Client: The target is the protein required for attachment to host cells, from Marinilabiliaceae.

Target sequence: MRKEVGIWLDTNKAVLVSLMDGNNESVQVLESEVESRTRFPGEKKNSRMGSLLTNADDNKVTNRKKQQKHHYYQEIMKHVGSEVNALYLFGPSKAKIELEKELKENAHFSHTDINVESADKMTEKQMIARVRNYFETQKNGKHDKVVH

Starting nanobody, numbered sequentially: QVQLVESGGGLVQAGDSLRLSCAASGRISSSDPMAWFRQAPGKEREFVAAITGIGDIPYYADSVRGRFTISKDNAKNTVNLRMNSLKSEDTAIYYCAAVRVVSLRPSRWKEDVYYWGQGTQVTVSS

Predicted starting complex, target first:
């Protein structure tokens, strides 16, 4: 059996589209524990607090976010499973690059074919279609395919 | 119509064990997570445990971790919650639920429930 998984992700969520033998798709959405709140562009600094951005409280928040992102990537890998033959990672942020790095460092995925591509935000239907097209094109790109 | 049916509730003593079952039917996707929630009188419905449809990966609220075990029986299309070492604070109506999104934040599971069961009462007396 061949399992192919496409993953659209950013730092907030991952959408896993699994194809078994190219036919039986299933979709699983995993939401990160990472807080989505960020400073707005143009946010005015308080004169007192602006100089304290490097204080211990800021460092604790940054370390917590790093731990939460690592946990998120580890959970994605658990949901993918080590039996996967090919992974296609796409999305708008560095998350796909960070996940690829964690995958390549994990011996359970040492035989998995991993490809990464930039992509904007899109709907779940668009994600499913893109994953199906990617893996179909991989088959067609190697050899001429009889079209019926 | 009825898509989720809970059973197994009742009155038990503190320290006892109890097993809840939830039968899913029809229009509930087998790839979606299934979860248990509970609601004590005067409180909001809170997450207890979930299990993924793919991979059978369990998630637990901190208050029940180590005491409760969630499992699936795919042959019967049921999700079970074994509750050990029950405490009076476990007294609640327990709801089975179908969920779209696996969340690494337990408080967010409720936001993506698309079908609720009718609930089964669990009462733990001291």
């Amino acid at each position: 059996m061949r399992k192919e998984v496409g993953i659209w992700l950013d730092t907030n969520k991952a959408v896993l589209v699994s194809l078994m033998d190219g036919n039986n798709e299933s979709v699983q959405v995993l939401e990160s524990e990472v807080e989505s709140r960020t400073r707005f562009p143009g946010e005015k600094k308080n004169s007192r607090m602006g100089s304290l951005l490097t204080n211990a409280d800021d460092n604790k928040v940054t370390n917590r976010k790093k731990q939460q992102k690592h946990h998120y990537y580890q959970e994605i890998m658990k949901h993918v499973g080590s039996e996967v033959n090919a992974l296609y990672l796409f999305g708008p942020s560095k998350a796909k690059i960070e996940l690829e790095k964690e995958l390549k460092e994990n011996a359970h995925f040492s035989h998995t074919d991993i490809n990464v591509e930039s992509a904007d935000k899109m709907t779940e239907k668009q994600m499913i279609a893109r994953v199906r097209n990617y893996f179909e094109t991989q088959k067609n790109g190697k050899h001429d395919k009889v079209v019926h | 119509q009825v898509q989720l049916v809970e059973s197994g509730g009742g009155l038990v003593q503190a320290g006892d064990s109890l097993r809840l079952s939830c039968a899913a039917s029809g229009r509930i996707s087998s790839s979606d997570p299934m979860a248990w929630f509970r609601q004590a009188p005067g409180k909001e419905r809170e997450f207890v445990a979930a299990i993924t449809g793919i991979g059978d990966i369990p998630y637990y609220a901190d208050s029940v971790r180590g005491r409760f075990t969630i499992s699936k029986d795919n042959a019967k299309n049921t999700v079970n919650l074994r509750m050990n070492s029950l405490k009076s604070e476990d007294t609640a109506i327990y709801y089975c639920a179908a969920v779209r999104v696996v969340s690494l934040r337990p408080s967010r599971w409720k936001e993506d429930v698309y079908y609720w069961g009718q609930g089964t009462q669990v009462t733990v007396s001291s």

Consultant: Every structure and binding outcome here is computed, and none is measured.

Client: Should a variant with I to E at position 54 and R to H at position 105 bind worse than the starting design?

Consultant: Yes, far worse, by prediction. Binder I54 only grazes target S26 and Q28, while R105 lies against target E33 and forms a salt bridge with E35. The variant cannot be placed reliably. Losing positive charge and adding negative charge may suit this acidic surface poorly.

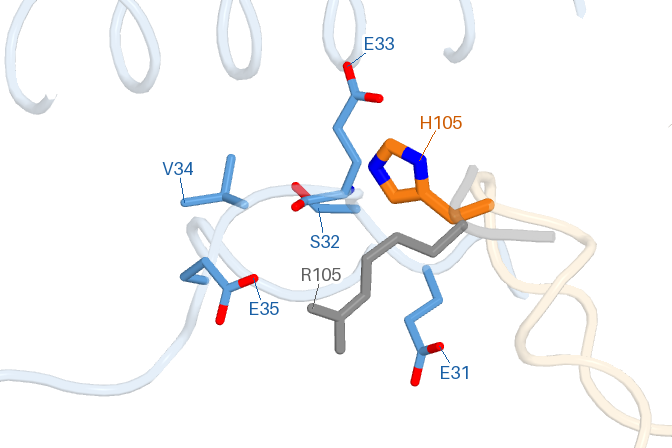
R to H at position 105, overlaid on the earlier pose near target E33 and E35, with the old side chain gray, the new orange and target residues blue. In every panel, a dashed line is a polar contact in that particular model; only those that persist from model to model count as bonds in the text.

Client: Is D to Y at position 32 with V to A at position 99 worth it?

Consultant: Probably not; binding is predicted to fall. Neither position steadily touches the target, before or after, so the effect seems indirect. Binder G53, I54 and V102 gain contacts with target V27 or Q28, but R105 loses its salt bridge to E35.

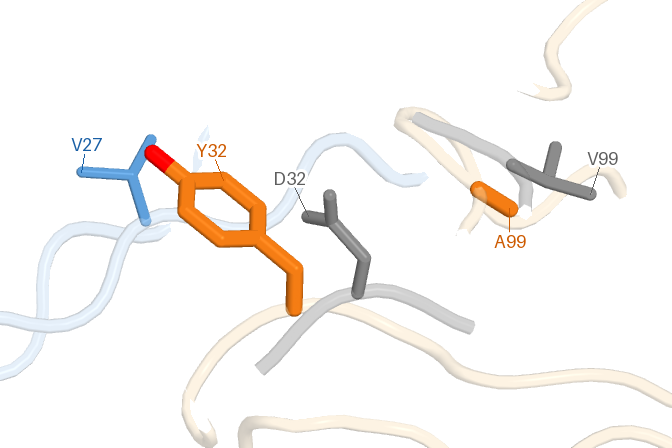
D to Y at position 32 and V to A at position 99, with target V27.

Client: Verdict on Y to G at position 59 with S to A at position 103?

Consultant: Highly detrimental, as modelled. Binder Y59 hydrogen-bonds to target E75 and H79, and S103 to target E31. Both mutations remove a hydroxyl, which may be why no dependable pose emerges.

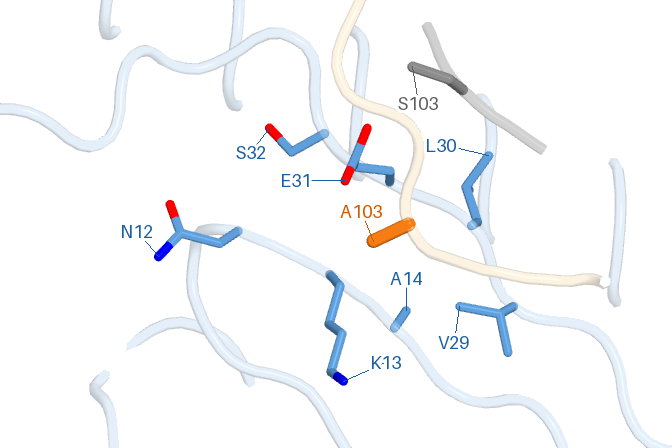
S to A at position 103, overlaid on the earlier pose near target E31.

Client: Does I to F at position 54 with I to V at position 57 weaken or strengthen the grip?

Consultant: It weakens the predicted grip. Binder F54 reaches further than isoleucine, meeting target L16, S18, Q28 and H79, and V57 still rests on K78 and H79. Binder Y59 and V102 also gain packing. The contacts do not explain the decline, but show that more touching need not help.

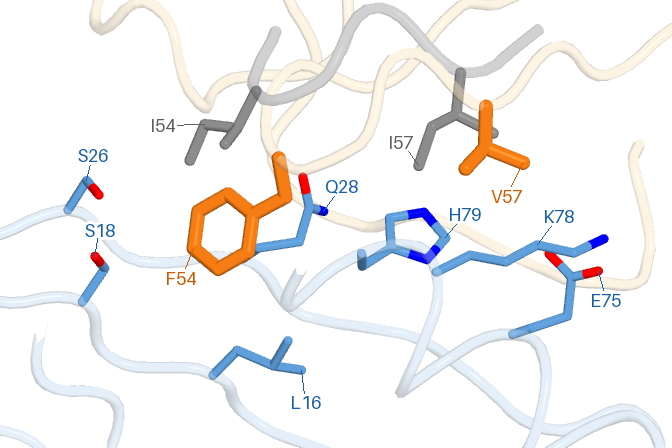
I to F at position 54 and I to V at position 57, with target L16, Q28, K78 and H79.

Client: Does S to Y at position 103 with L to F at position 104 hurt binding?

Consultant: Yes, severely in the prediction. Binder S103 bonds to target E31. L104 nestles between target L30, S32 and E33 and helix residues H71, Y72 and E75, its backbone bonded to E31. The variant's placement is uncertain; two rings may crowd this spot.

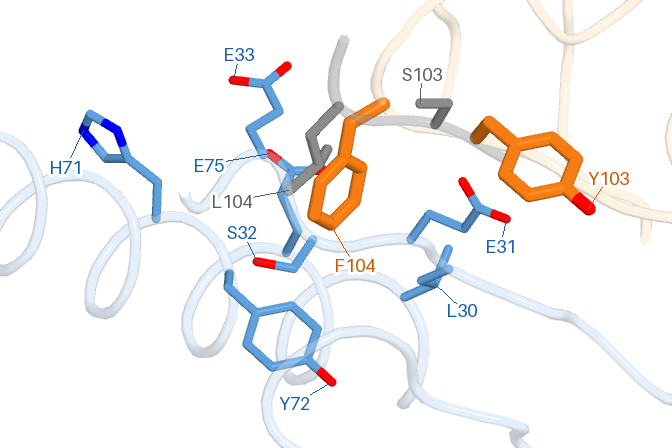
S to Y at position 103 and L to F at position 104, with target E31, H71 and Y72.

Client: Is S to F at position 31 with L to F at position 104 stronger than the running best?

Consultant: No, it is predicted to be much weaker. Binder S31 merely brushes target S26 and V27, whereas L104 is well surrounded. Again the complex is unresolved. The recurring F104 is the likelier culprit, though it never appears alone.

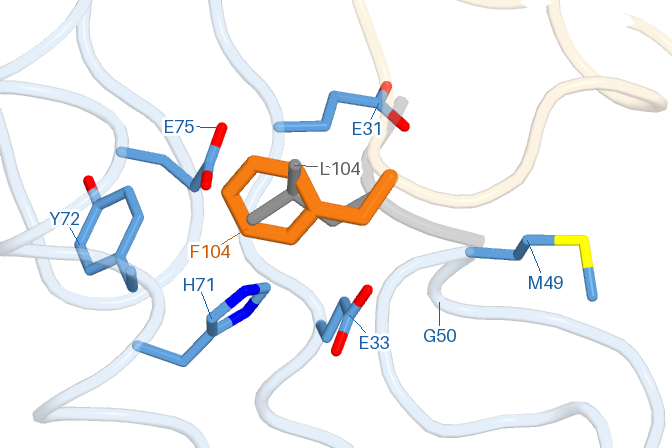
L to F at position 104, with target H71, Y72 and E75.

Client: Should Y to H at position 59 with L to Y at position 104 bind worse than the running best?

Consultant: Yes, far worse is expected, with no trustworthy pose. The shorter histidine may not reach target E75 and H79 as binder Y59 does, and tyrosine may fit the leucine's niche poorly.

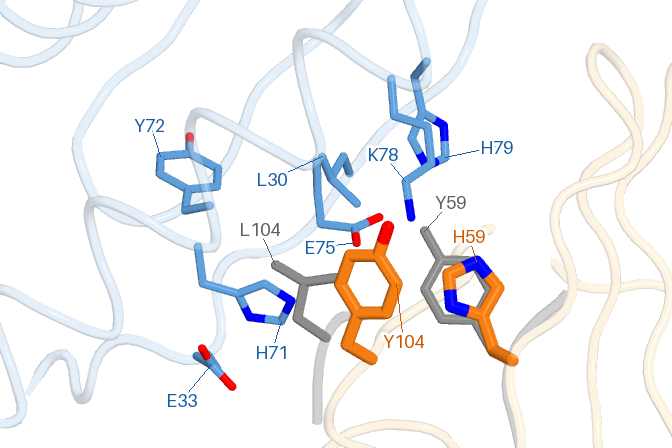
Y to H at position 59 and L to Y at position 104, overlaid on the earlier pose near target Y72, E75 and H79.

Client: What about Y to F at position 59 with R to K at position 100?

Consultant: Probably not worthwhile; predicted binding drops steeply. Binder R100 hardly meets target V29, and lysine keeps its charge. F59 keeps the ring but lacks the hydroxyl for bonding to target E75 and H79. Since the model cannot settle on a pose, I suspect that hydroxyl matters.

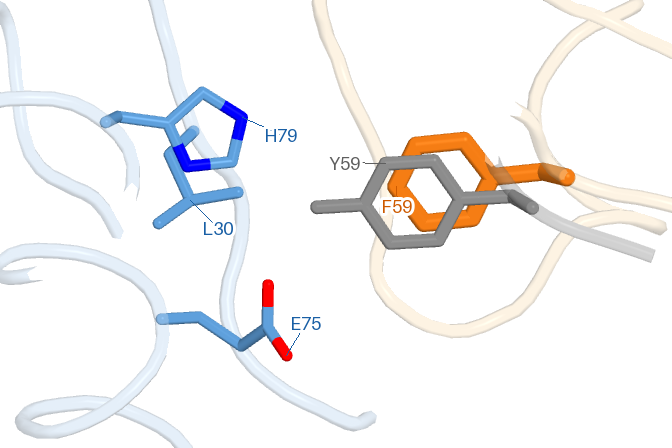
Y to F at position 59, with target L30, E75 and H79.

Client: Verdict on I to V at position 57 with V to L at position 101?

Consultant: Very detrimental, by prediction. Binder I57 leans on target K78 and H79, and V101 on V29; the variant has no clear placement. V57 held its contacts earlier, which casts suspicion on L101. Valine favors an extended backbone more than leucine does, possibly useful beside a target strand.

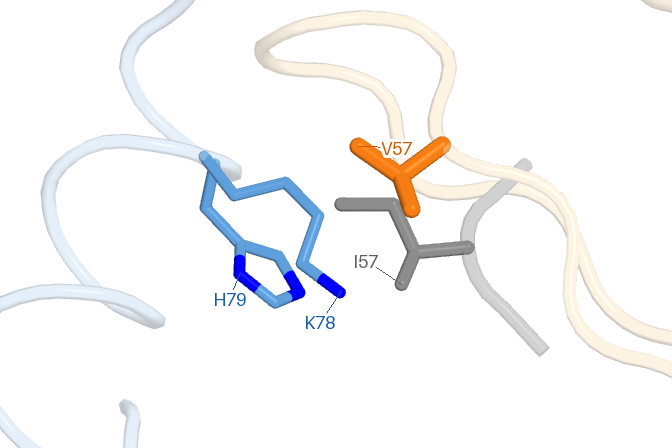
I to V at position 57, with target K78 and H79.

Client: Does V to R at position 101 with V to L at position 102 weaken or strengthen the grip?

Consultant: It greatly weakens the modelled grip. Binder V102 pairs its backbone with target V29 and E31, like a sheet strand, and its side chain meets L30 and H79. Longer side chains here and at 101 may disturb that pairing, though the new pose is too uncertain to tell.

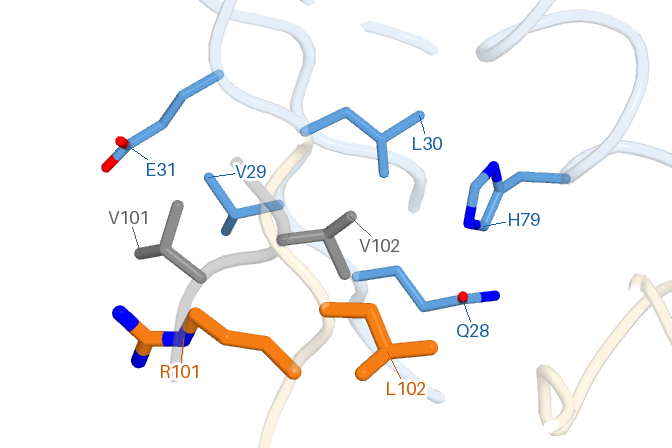
V to R at position 101 and V to L at position 102, with target V29, L30 and E31.

Client: Does L to I at position 104 with R to Y at position 108 hurt binding?

Consultant: Yes, predicted binding suffers badly, and no firm pose remains. Tyrosine cannot reproduce binder R108's salt bridge with target E31, and isoleucine branches nearer the backbone than leucine, perhaps fitting worse beneath the target helix. Either could be responsible.

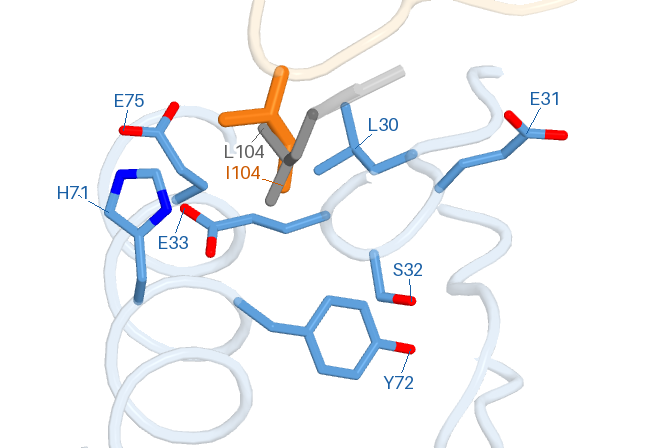
L to I at position 104, with target L30, H71 and Y72.

Client: Is V to T at position 102 with L to K at position 104 stronger than the running best?

Consultant: No, far weaker as computed. Binder V102 and L104 both pack against target L30. Putting a hydroxyl and a charge into that nonpolar contact probably costs too much, and the variant finds no convincing position.

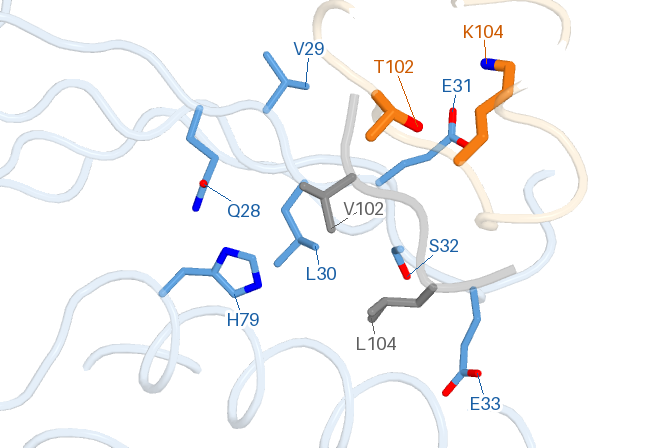
V to T at position 102 and L to K at position 104, overlaid on the earlier pose near target L30 and H79.

Client: Should I to V at position 54 with R to Q at position 100 bind worse than the running best?

Consultant: Yes, much worse in the model. Binder I54 skims target S26 and Q28, and R100 skims V29. Such marginal contacts do not explain why the pose becomes unreliable.

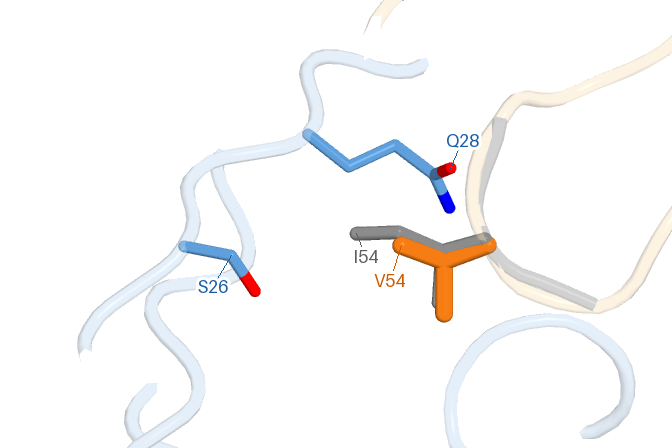
I to V at position 54, overlaid on the earlier pose near target S26 and Q28.

Client: Is I to Q at position 57 with Y to L at position 59 worth it?

Consultant: Probably not; a large loss is predicted, with the docking left uncertain. Binder I57 and Y59 both engage the target helix around H79. Glutamine is a polar substitute for nonpolar packing, and leucine cannot make tyrosine's hydrogen bonds, so both plausibly contribute.

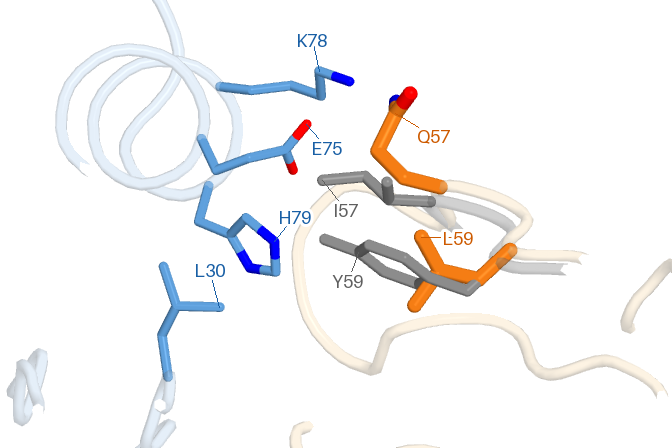
I to Q at position 57 and Y to L at position 59, with target E75, K78 and H79.

Client: Verdict on P to A at position 33 with D to Y at position 112?

Consultant: Beneficial, by prediction, and this becomes the running best. Binder D112 puts a negative charge near target E31, also negative. Y112 instead packs against that glutamate and hydrogen-bonds to it. Replacing repulsion with attraction is the likely reason, although binder A33, which like proline makes no steady contact, could help indirectly.

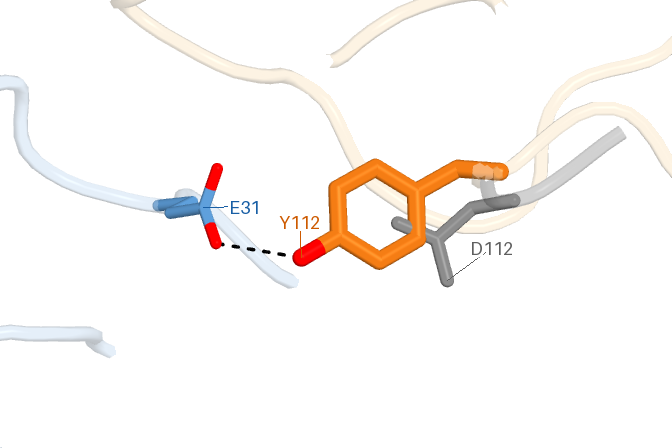
D to Y at position 112, with target E31.

Client: On that design, does I to T at position 57 with Y to R at position 112 weaken or strengthen the grip?

Consultant: It weakens the predicted grip sharply. Binder R112 trades tyrosine's packing and hydrogen bond for a salt bridge to target E31. T57 keeps target H79 but loses K78, while binder S31 and T52 gain packing on S26 and H79. The lost packing may outweigh these gains, especially as binder R108 already supplies a countercharge.

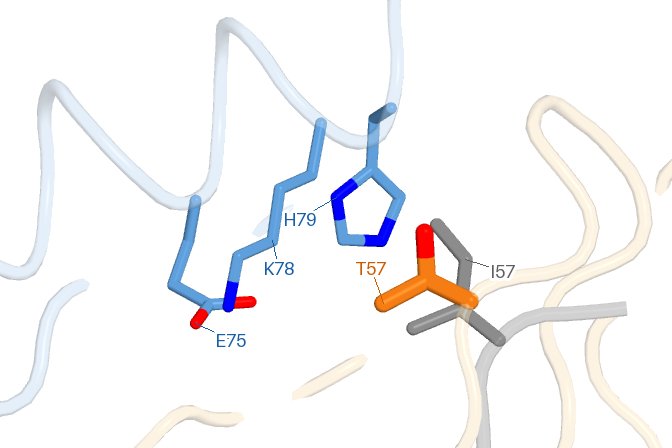
I to T at position 57, with target E75, K78 and H79.

Client: Does P to T at position 58 with S to T at position 103 hurt binding?

Consultant: No, it is predicted to help, and both mutations join the running best. Binder T103 keeps serine's hydrogen bond and packing with target E31, and R108 now also packs there. Threonine may steady the extended loop while preserving the hydroxyl. Position 58 has no steady contact either way, but may share the credit.

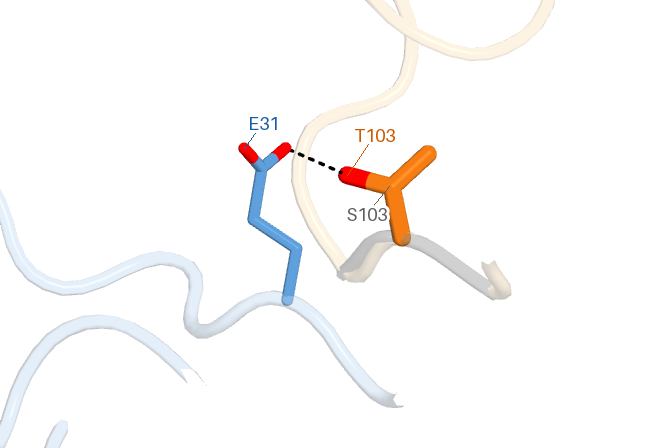
S to T at position 103, with target E31.

Client: Is S to N at position 31 with T to S at position 52 stronger than the running best?

Consultant: No, about equivalent in prediction, so neither mutation is kept. Binder N31 grazes target S26 and V27 as serine does, and S52 adds only a faint touch on Q28 to that on H79. These modest swaps at the rim seem tolerated.

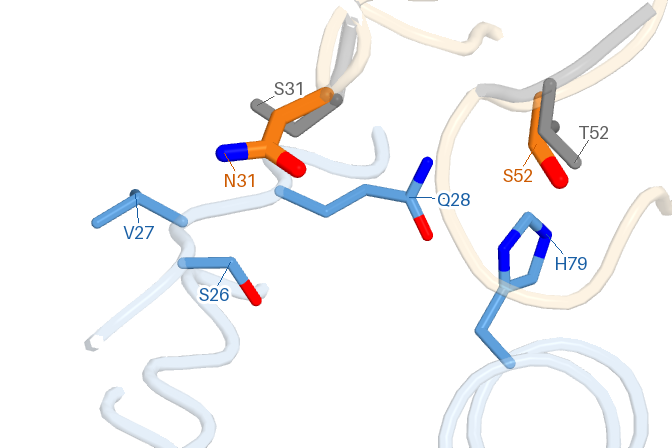
S to N at position 31 and T to S at position 52, with target S26, V27, Q28 and H79.

Client: Which design is best overall?

Consultant: The one carrying A33, T58, T103 and Y112. It is predicted to bind far better than the start, with a confidently modelled interface.

Final sequence: QVQLVESGGGLVQAGDSLRLSCAASGRISSSDAMAWFRQAPGKEREFVAAITGIGDITYYADSVRGRFTISKDNAKNTVNLRMNSLKSEDTAIYYCAAVRVVTLRPSRWKEYVYYWGQGTQVTVSS

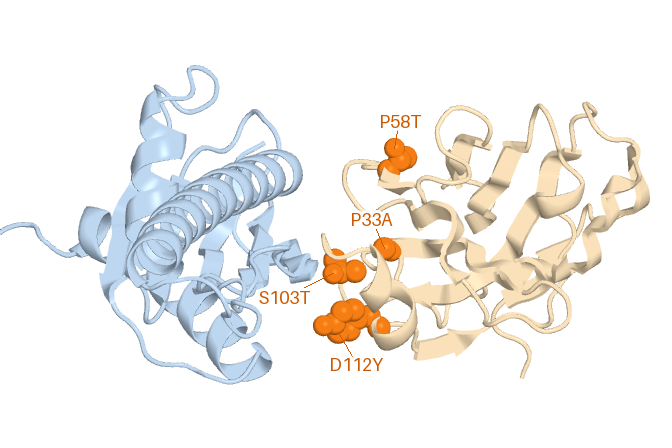
The final complex, target pale blue and binder pale orange, with side chains changed from the start as orange spheres.

Client: What does this target want from a binder?

Consultant: The predictions favor a CDR3 loop paired with the target strand at V29 to E31, with compact valines at binder 101 and 102 and leucine at 104 tucked against the helix. Around target E31, they favor a small hydroxyl side chain at binder 103, arginine at 108 and tyrosine at 112. Binder R105 covers target E33, though its salt bridge to E35 is absent in the final design. In CDR2, they favor isoleucines at 54 and 57, against target Q28 and against K78 and H79, and tyrosine at 59 bonding to E75 and H79.

Mutations come in pairs, so individual roles are inferred. Still, the predictions argue against negative charge beside target E31, removing the hydroxyls at binder 59 or 103, and bulkier or more polar replacements at 101, 102 and 104.